Designing a helical minibinder against a PemK/MazF family toxin

How can a small helical protein grip a surface where charged side chains, exposed backbone and a few hydrophobic groups lie side by side? Each needs a different kind of partner, and any polar group that gives up water needs a replacement. That was the problem posed by this type II toxin-antitoxin system PemK/MazF family toxin from the Terrabacteria group. All structures and binding effects here were model predictions, and experiments might tell a different story.

Target sequence: MTTYNRGDVVLVPFPFTSQGQTKQRPALVVSVFAYNDSCPDVILASITSNPNPLTHVGDHRIVAWQAAGLDDPSIVQAKLVTVENGIIQQKIGELQPQDLSQYEQGLRTALGL

Starting binder: SEAEIRRAATRLINRSFNSDSPEARRLAREANQARLNGASPEELRSLVRQLVDAVRNDSDPEIVAAAREVLREVFGQ

Computed backbone of the complex, before any changes:
């Protein structure tokens, strides 16, 4: 059983389910270690590589996407979902500190915190 | 370019985690760990070659497509 950290970039089924034909997508682990270690689930943020995405509050264009384990320029969004940790297929990297910090600032704004 | 080579290799590794082949999944995990640990270009290239060979005839067309991209971009085929 792997315990994830906030900032980990992981691959998950999309939509976030194991049923039927699914494609994998990258996601950011947003929940902190204390949550992830004590709960059977994690909170993830969507990562998308859509070349013309609709920009929303909390969107962050990842600067160091290759270092994060991604294979395309990508945006991490304030679109959060709670999933069972068992659906995570693999950790593929982690956001670099500047990207994580900038995303966190945008997320706070999106959530009114 | 070197960036395109890394991108193709990363795409193949990431897609191969879903292969039905235990060998392909093992190689993908090994290549992923090597990449995360900063393996030399030669070591990563060797692991990626093994992965391509393991998935060349994979049942998942997205994995096969990623393997063909690596053959073109990394190995000049």
């Amino acid at each position: 059983m792997t315990t994830y950290n906030r900032g980990d970039v992981v691959l998950v089924p999309f939509p976030f389910t194991s049923q039927g034909q699914t494609k994998q997508r990258p996601a950011l682990v947003v929940s902190v270690f204390a949550y992830n270690d004590s709960c059977p689930d994690v909170i993830l943020a969507s990562i998308t590589s859509n070349p013309n995405p609709l920009t929303h509050v909390g969107d962050h264009r990842i600067v160091a996407w290759q270092a994060a384990g991604l294979d395309d320029p990508s945006i991490v969004q304030a679109k959060l979902v709670t999933v069972e940790n068992g659906i995570i297929q693999q950790k593929i990297g982690e956001l670099q500190p500047q990207d994580l910090s900038q995303y966190e600032q945008g997320l706070r704004t999106a959530l009114g915190l | 370019s070197e960036a395109e080579i890394r991108r193709a290799a990363t795409r193949l590794i990431n897609r191969s985690f879903n292969s039905d082949s235990p060998e392909a999944r093992r190689l993908a995990r090994e290549a992923n760990q090597a990449r995360l640990n900063g393996a030399s270009p030669e070591e990563l290239r060797s692991l990626v070659r093994q992965l391509v060979d393991a998935v060349r005839n994979d049942s998942d067309p997205e994995i096969v497509a990623a393997a063909r991209e690596v053959l073109r971009e990394v190995f000049g085929q």

The starting design was the first baseline. On its helix 1, Arg7, Thr10 and Arg11 met the target's Asp71 and Asp72 loop, Asn14 hydrogen-bonded to the backbone of Gly69 and lay against Ile92, and Phe17 rested on Leu11 and Gln90. Its helix 2 reached the target's strand at Lys91 and Ile92, while its helix 4 offered Glu62 to Lys23. Every mutation was in the binder, and each step was made on the current baseline and compared with it.

The first step combined R6H and N14A in helix 1, and predicted affinity was far lower. No reliable bound arrangement emerged. Arg6 had only grazed the target's Gln66, whereas Asn14 had bonded to Gly69. Alanine's side chain cannot do that, making it the likelier cause.

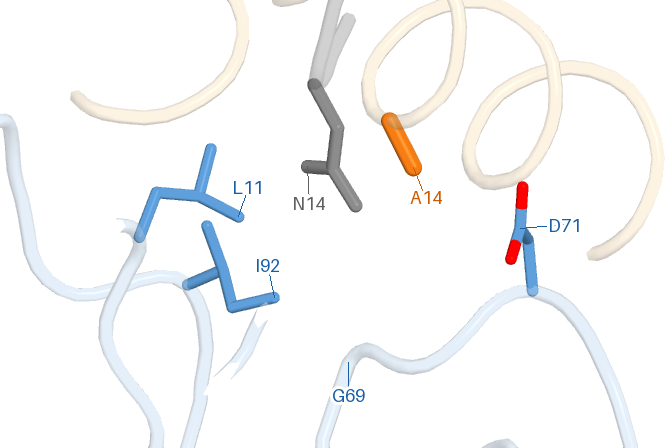
N14A near target Leu11, Gly69, Asp71 and Ile92, with the old side chain gray, the new one orange and target residues blue. Only one of the repeated predictions is pictured each time, with dashes for its possible hydrogen bonds; a bond that most other predictions lack is treated as absent in the text.

With R6V and N14A, computed binding went down sharply, again without a dependable complex. Different residues at position 6 had given the same result, which pointed further toward the shared loss of Asn14.

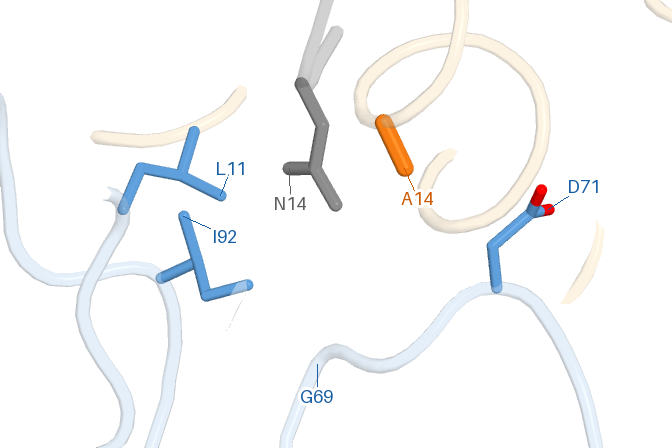
N14A beside target Leu11, Gly69, Asp71 and Ile92.

Next came N18G in helix 1 and R35Q in helix 2, which ranked worse. Gly18 kept a faint touch on the target's Gln24 but lost Gln89, and Gln35 gave up arginine's hydrogen bond to the Ile92 backbone. Shorter reach and glycine's poor helix propensity could both have mattered, despite contacts gained elsewhere.

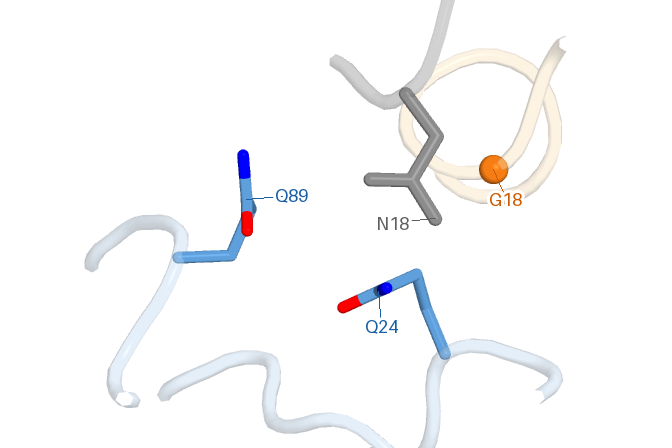
N18G with target Gln24 and Gln89.

R6L with Q33E increased predicted affinity and became the baseline. Leu6 settled against the target's Gln66, while position 33, in helix 2, made no lasting contact before or after. Elsewhere the binder's Arg15 paired with Asp71, Asn18 bonded to the Gln24 backbone, and Leu36 replaced Asn14 against Ile92. Leucine's snugger fit may have helped, though neither mutation was tested alone.

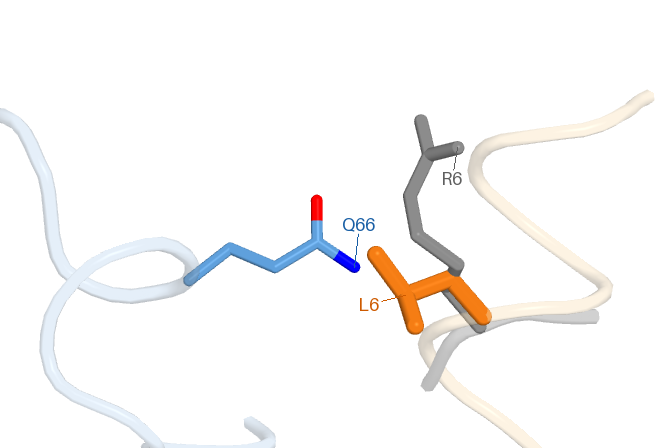
R6L next to target Gln66.

A3E and E62D left the ranking essentially unchanged, so the baseline stayed. Position 3, early in helix 1, still just brushed the target's Gln66. Asp62 preserved the salt bridge to Lys23, suggesting that a shorter acid could serve.

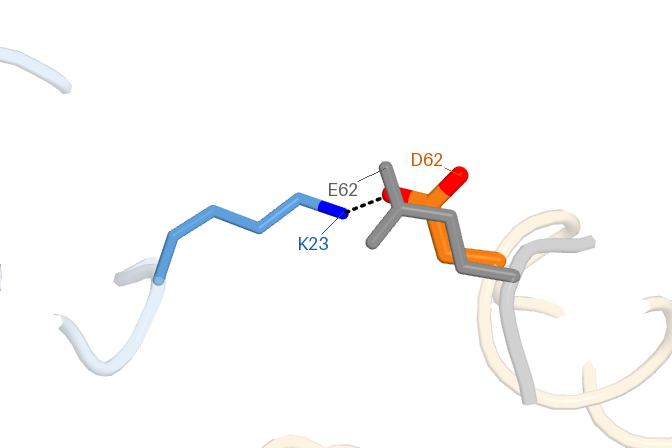
E62D facing target Lys23.

A3F with N14D was strongly disfavored by the calculation, which could not place the binder convincingly. Aspartate resembles asparagine in shape but cannot donate a hydrogen bond to a backbone carbonyl, and it would bring negative charge near the target's Asp71. The bulk of Phe3 may also have contributed.

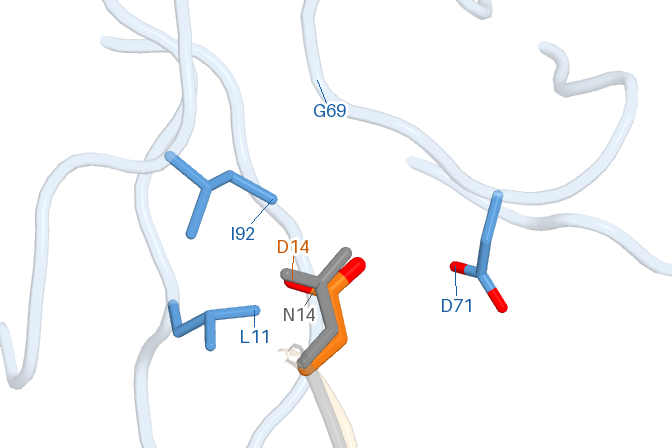
N14D laid onto the earlier design's pose, near target Leu11, Gly69, Asp71 and Ile92.

For R15Q and R35L, predicted affinity was much lower, and the complex was uncertain. Glutamine lacked the charge that had paired Arg15 with the target's Asp71, and leucine could not reproduce Arg35's bond to the Ile92 backbone. Either loss might have been responsible.

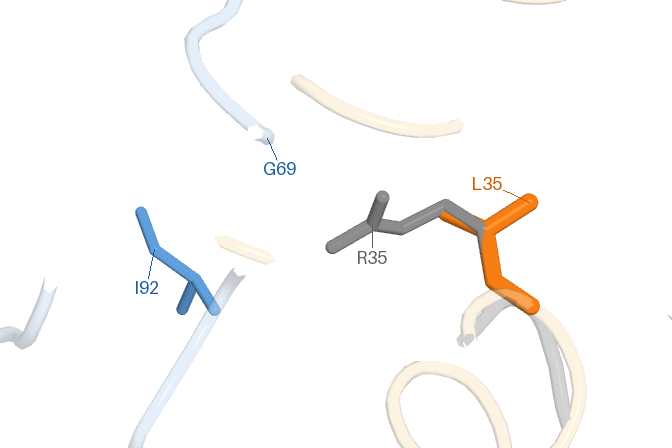
R35L laid onto the earlier design's pose, with target Gly69 and Ile92.

Computed binding also went down steeply with F17E and L36A, leaving no trustworthy pose. Phe17 had covered the target's Leu11 and Gln90, and Leu36 had leaned on Ile92. A carboxylate and a small methyl group were probably poor substitutes for that hydrophobic cover.

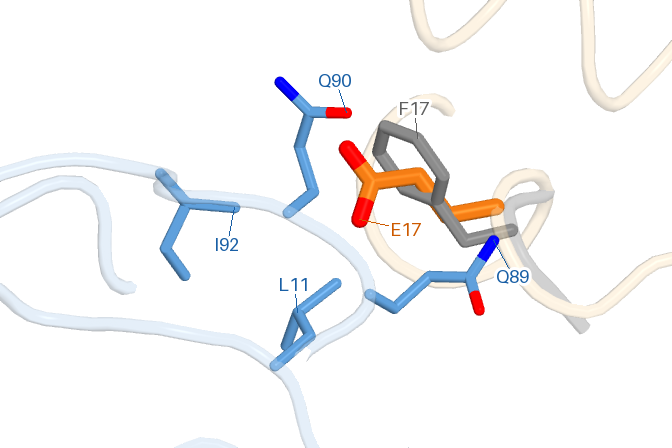
F17E laid onto the earlier design's pose, among target Leu11, Gln89, Gln90 and Ile92.

The step pairing R7A with E62K ranked far worse. Arg7 had lain against the target's Trp65, bonded to the Asp71 backbone and formed a salt bridge with Asp72; alanine merely skimmed Gln66. The binder's Thr10 lost its packing on Asp71, and Arg11 its salt bridge there. Lys62, now matching Lys23 in charge, lost that partner.

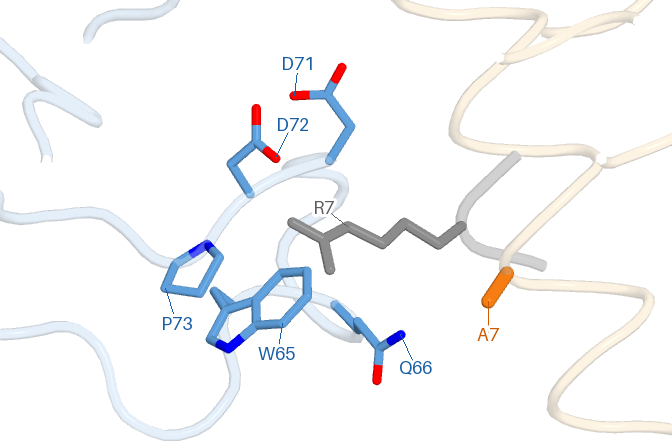
R7A with target Trp65, Gln66, Asp71, Asp72 and Pro73.

When A3L accompanied R7A, predicted affinity again decreased greatly. Leu3 scarcely met the target's Gln66, and the same contacts around the acidic loop disappeared, along with Asn18's packing on Gln24. Since Glu62 was intact this time, losing Arg7 looked like the main problem.

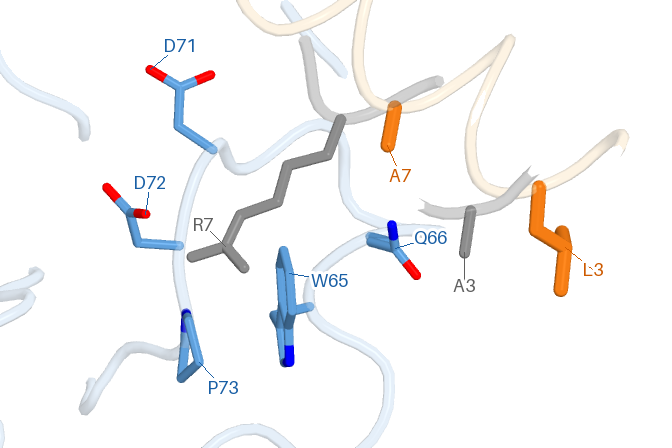
R7A and A3L near target Trp65, Gln66, Asp71 and Asp72.

N14R and N32S drove computed binding far down, with no credible docking. Arginine may have been too long for Asn14's place beside the target's Gly69. Serine may have been too short to replace Asn32's hydrogen bond from helix 2 to the Lys91 backbone.

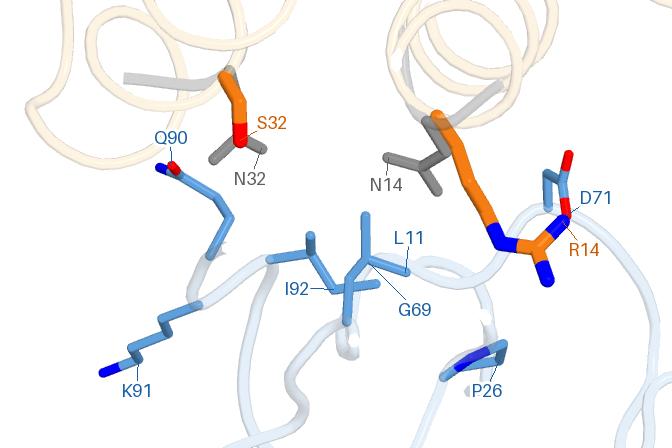
N14R and N32S near target Gly69, Asp71, Lys91 and Ile92.

The calculation heavily disfavored A3G with N32H and found no assured pose. Histidine's ring might not have reproduced Asn32's geometry at the target's Lys91, while glycine could have frayed helix 1.

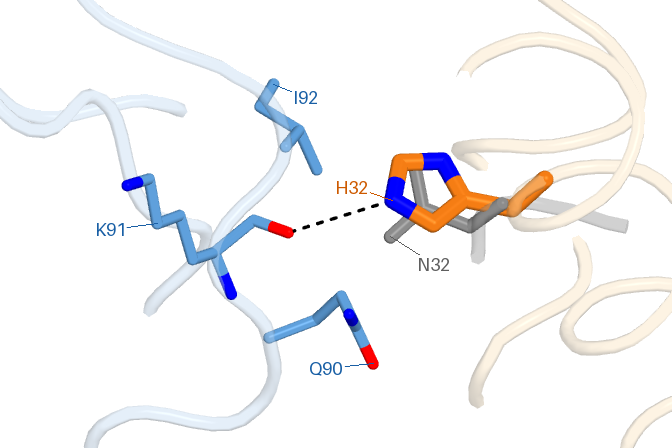
N32H beside target Gln90, Lys91 and Ile92.

With A9I in helix 1 and V70A in helix 4, predicted affinity was higher, and both were carried forward. Neither position held a steady target contact before or after, although the binder's Asn14 regained its packing on Ile92. Altered packing within the binder was possible, but the contacts did not settle the cause.

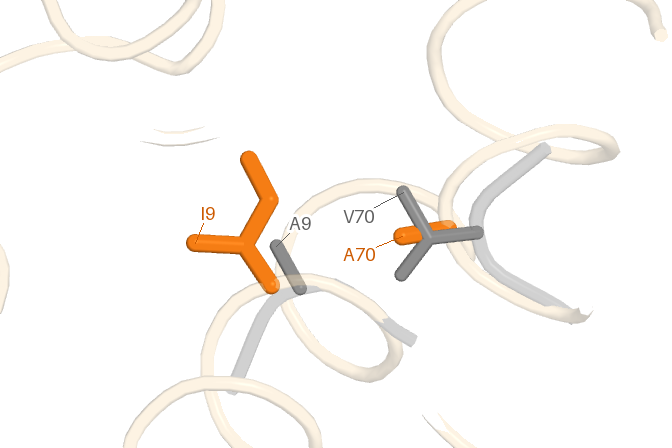
A9I and V70A, with no target residue close enough to be drawn.

R25L and S59P ranked better and joined the baseline. Leu25, in helix 2, gained only a glancing contact with the target's Gln89, and loop position 59 stayed clear of the target. Proline may have stiffened that loop, but the interface offered little explanation.

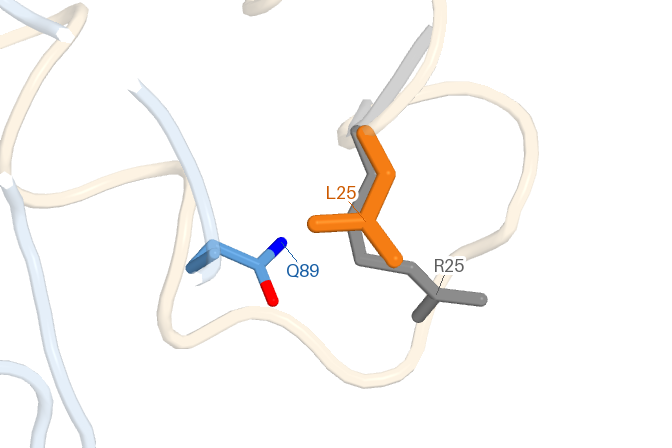
R25L near target Gln89.

R7Y with N32I decreased predicted affinity by a wide margin. Tyr7 kept the contact with the target's Trp65 and the bond to the Asp71 backbone, but the Asp72 salt bridge vanished, as did Arg11's bridge to Asp71. Ile32 lay against Gln90 and Ile92 instead of bonding to Lys91. Added packing apparently could not make up for the lost polar pairings.

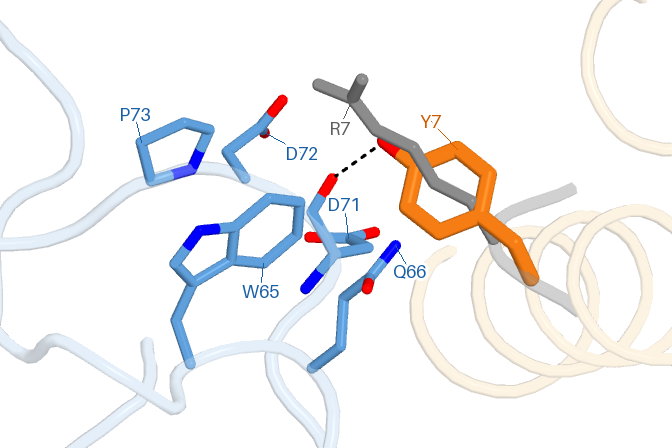
R7Y with target Trp65, Gln66, Asp71, Asp72 and Pro73.

Computed binding held about level with E43V in helix 3 and L71A in helix 4, and neither was kept. Both positions remained off the interface, and the binder's Leu36 picked up packing on the target's Ile92 without evident benefit.

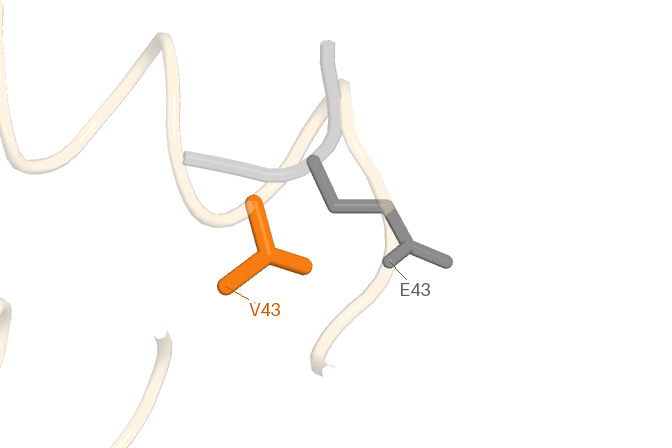
E43V, with the old binder laid onto the new pose and no target residue near enough to be drawn.

The combination of N14S and E62D ranked worse. Asp62 again held the target's Lys23, but Ser14 lost the Gly69 hydrogen bond and only grazed Leu11, Gly69 and Ile92. Because E62D had seemed harmless earlier, serine's short reach was the likelier explanation.

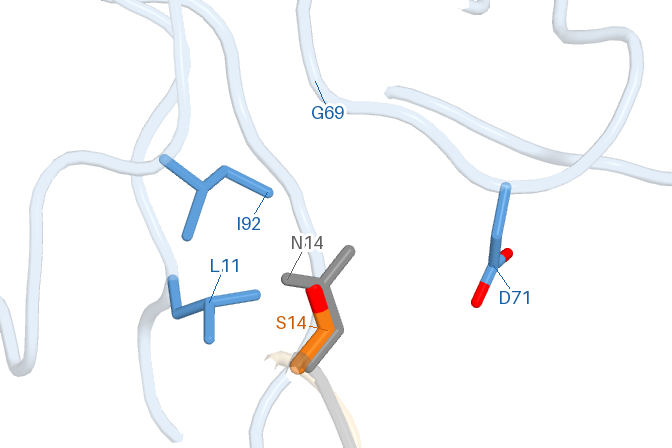
N14S among target Leu11, Gly69, Asp71 and Ile92.

N18D with R35K left predicted affinity about the same, and the baseline stood. Asp18 kept the bond to the target's Gln24 backbone and added a salt bridge to Lys23, while Lys35 lost the Ile92 hydrogen bond. A gain and a loss may have cancelled.

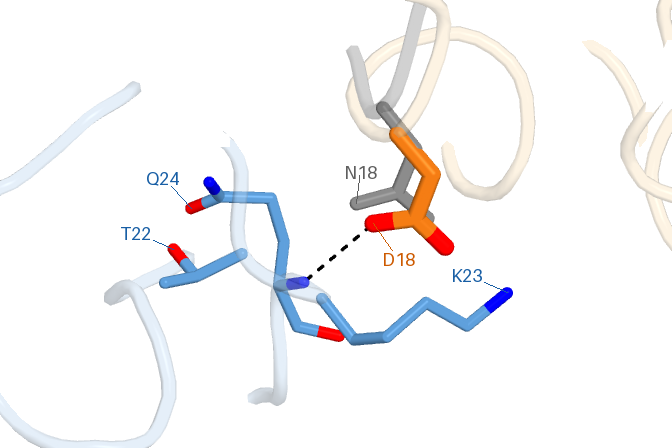
N18D beside target Thr22, Lys23 and Gln24.

The best design therefore carried R6L, A9I, R25L, Q33E, S59P and V70A. It ranked far better than the start, with a confidently modelled interface.

Final binder: SEAEILRAITRLINRSFNSDSPEALRLAREANEARLNGASPEELRSLVRQLVDAVRNDPDPEIVAAAREALREVFGQ

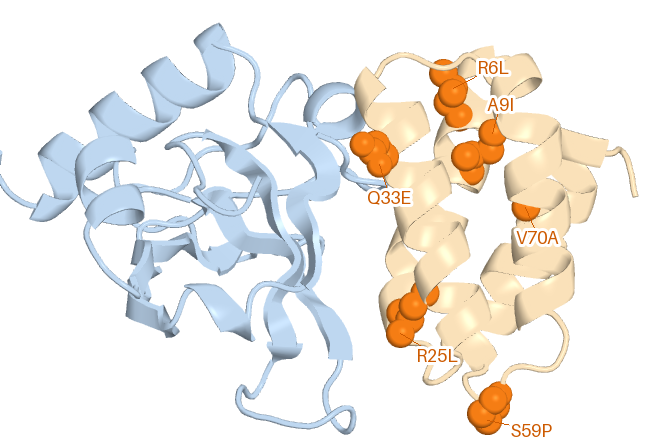
The final complex, with the target pale blue, the binder pale orange and side chains that differ from the start as orange spheres.

So what did this target want? The predictions favored arginines at binder positions 7, 11 and 15 against the target's Asp71 and Asp72, and acids at 60 and 62 facing Lys23. They favored side chains sized to bond with exposed backbone: Asn14 to Gly69, Asn32 to Lys91, asparagine or aspartate at 18 to Gln24 and, less decisively, Arg35 to Ile92. Phe17 supplied hydrophobic cover over Leu11, Gln89 and Gln90.

Every variant that replaced Arg7, Asn14 or Asn32 was disfavored, as were those putting an acid at 17 or lysine at 62, although paired mutations left individual blame uncertain. The predicted gains came from leaving the central contacts in place and changing residues at the rim or away from the interface.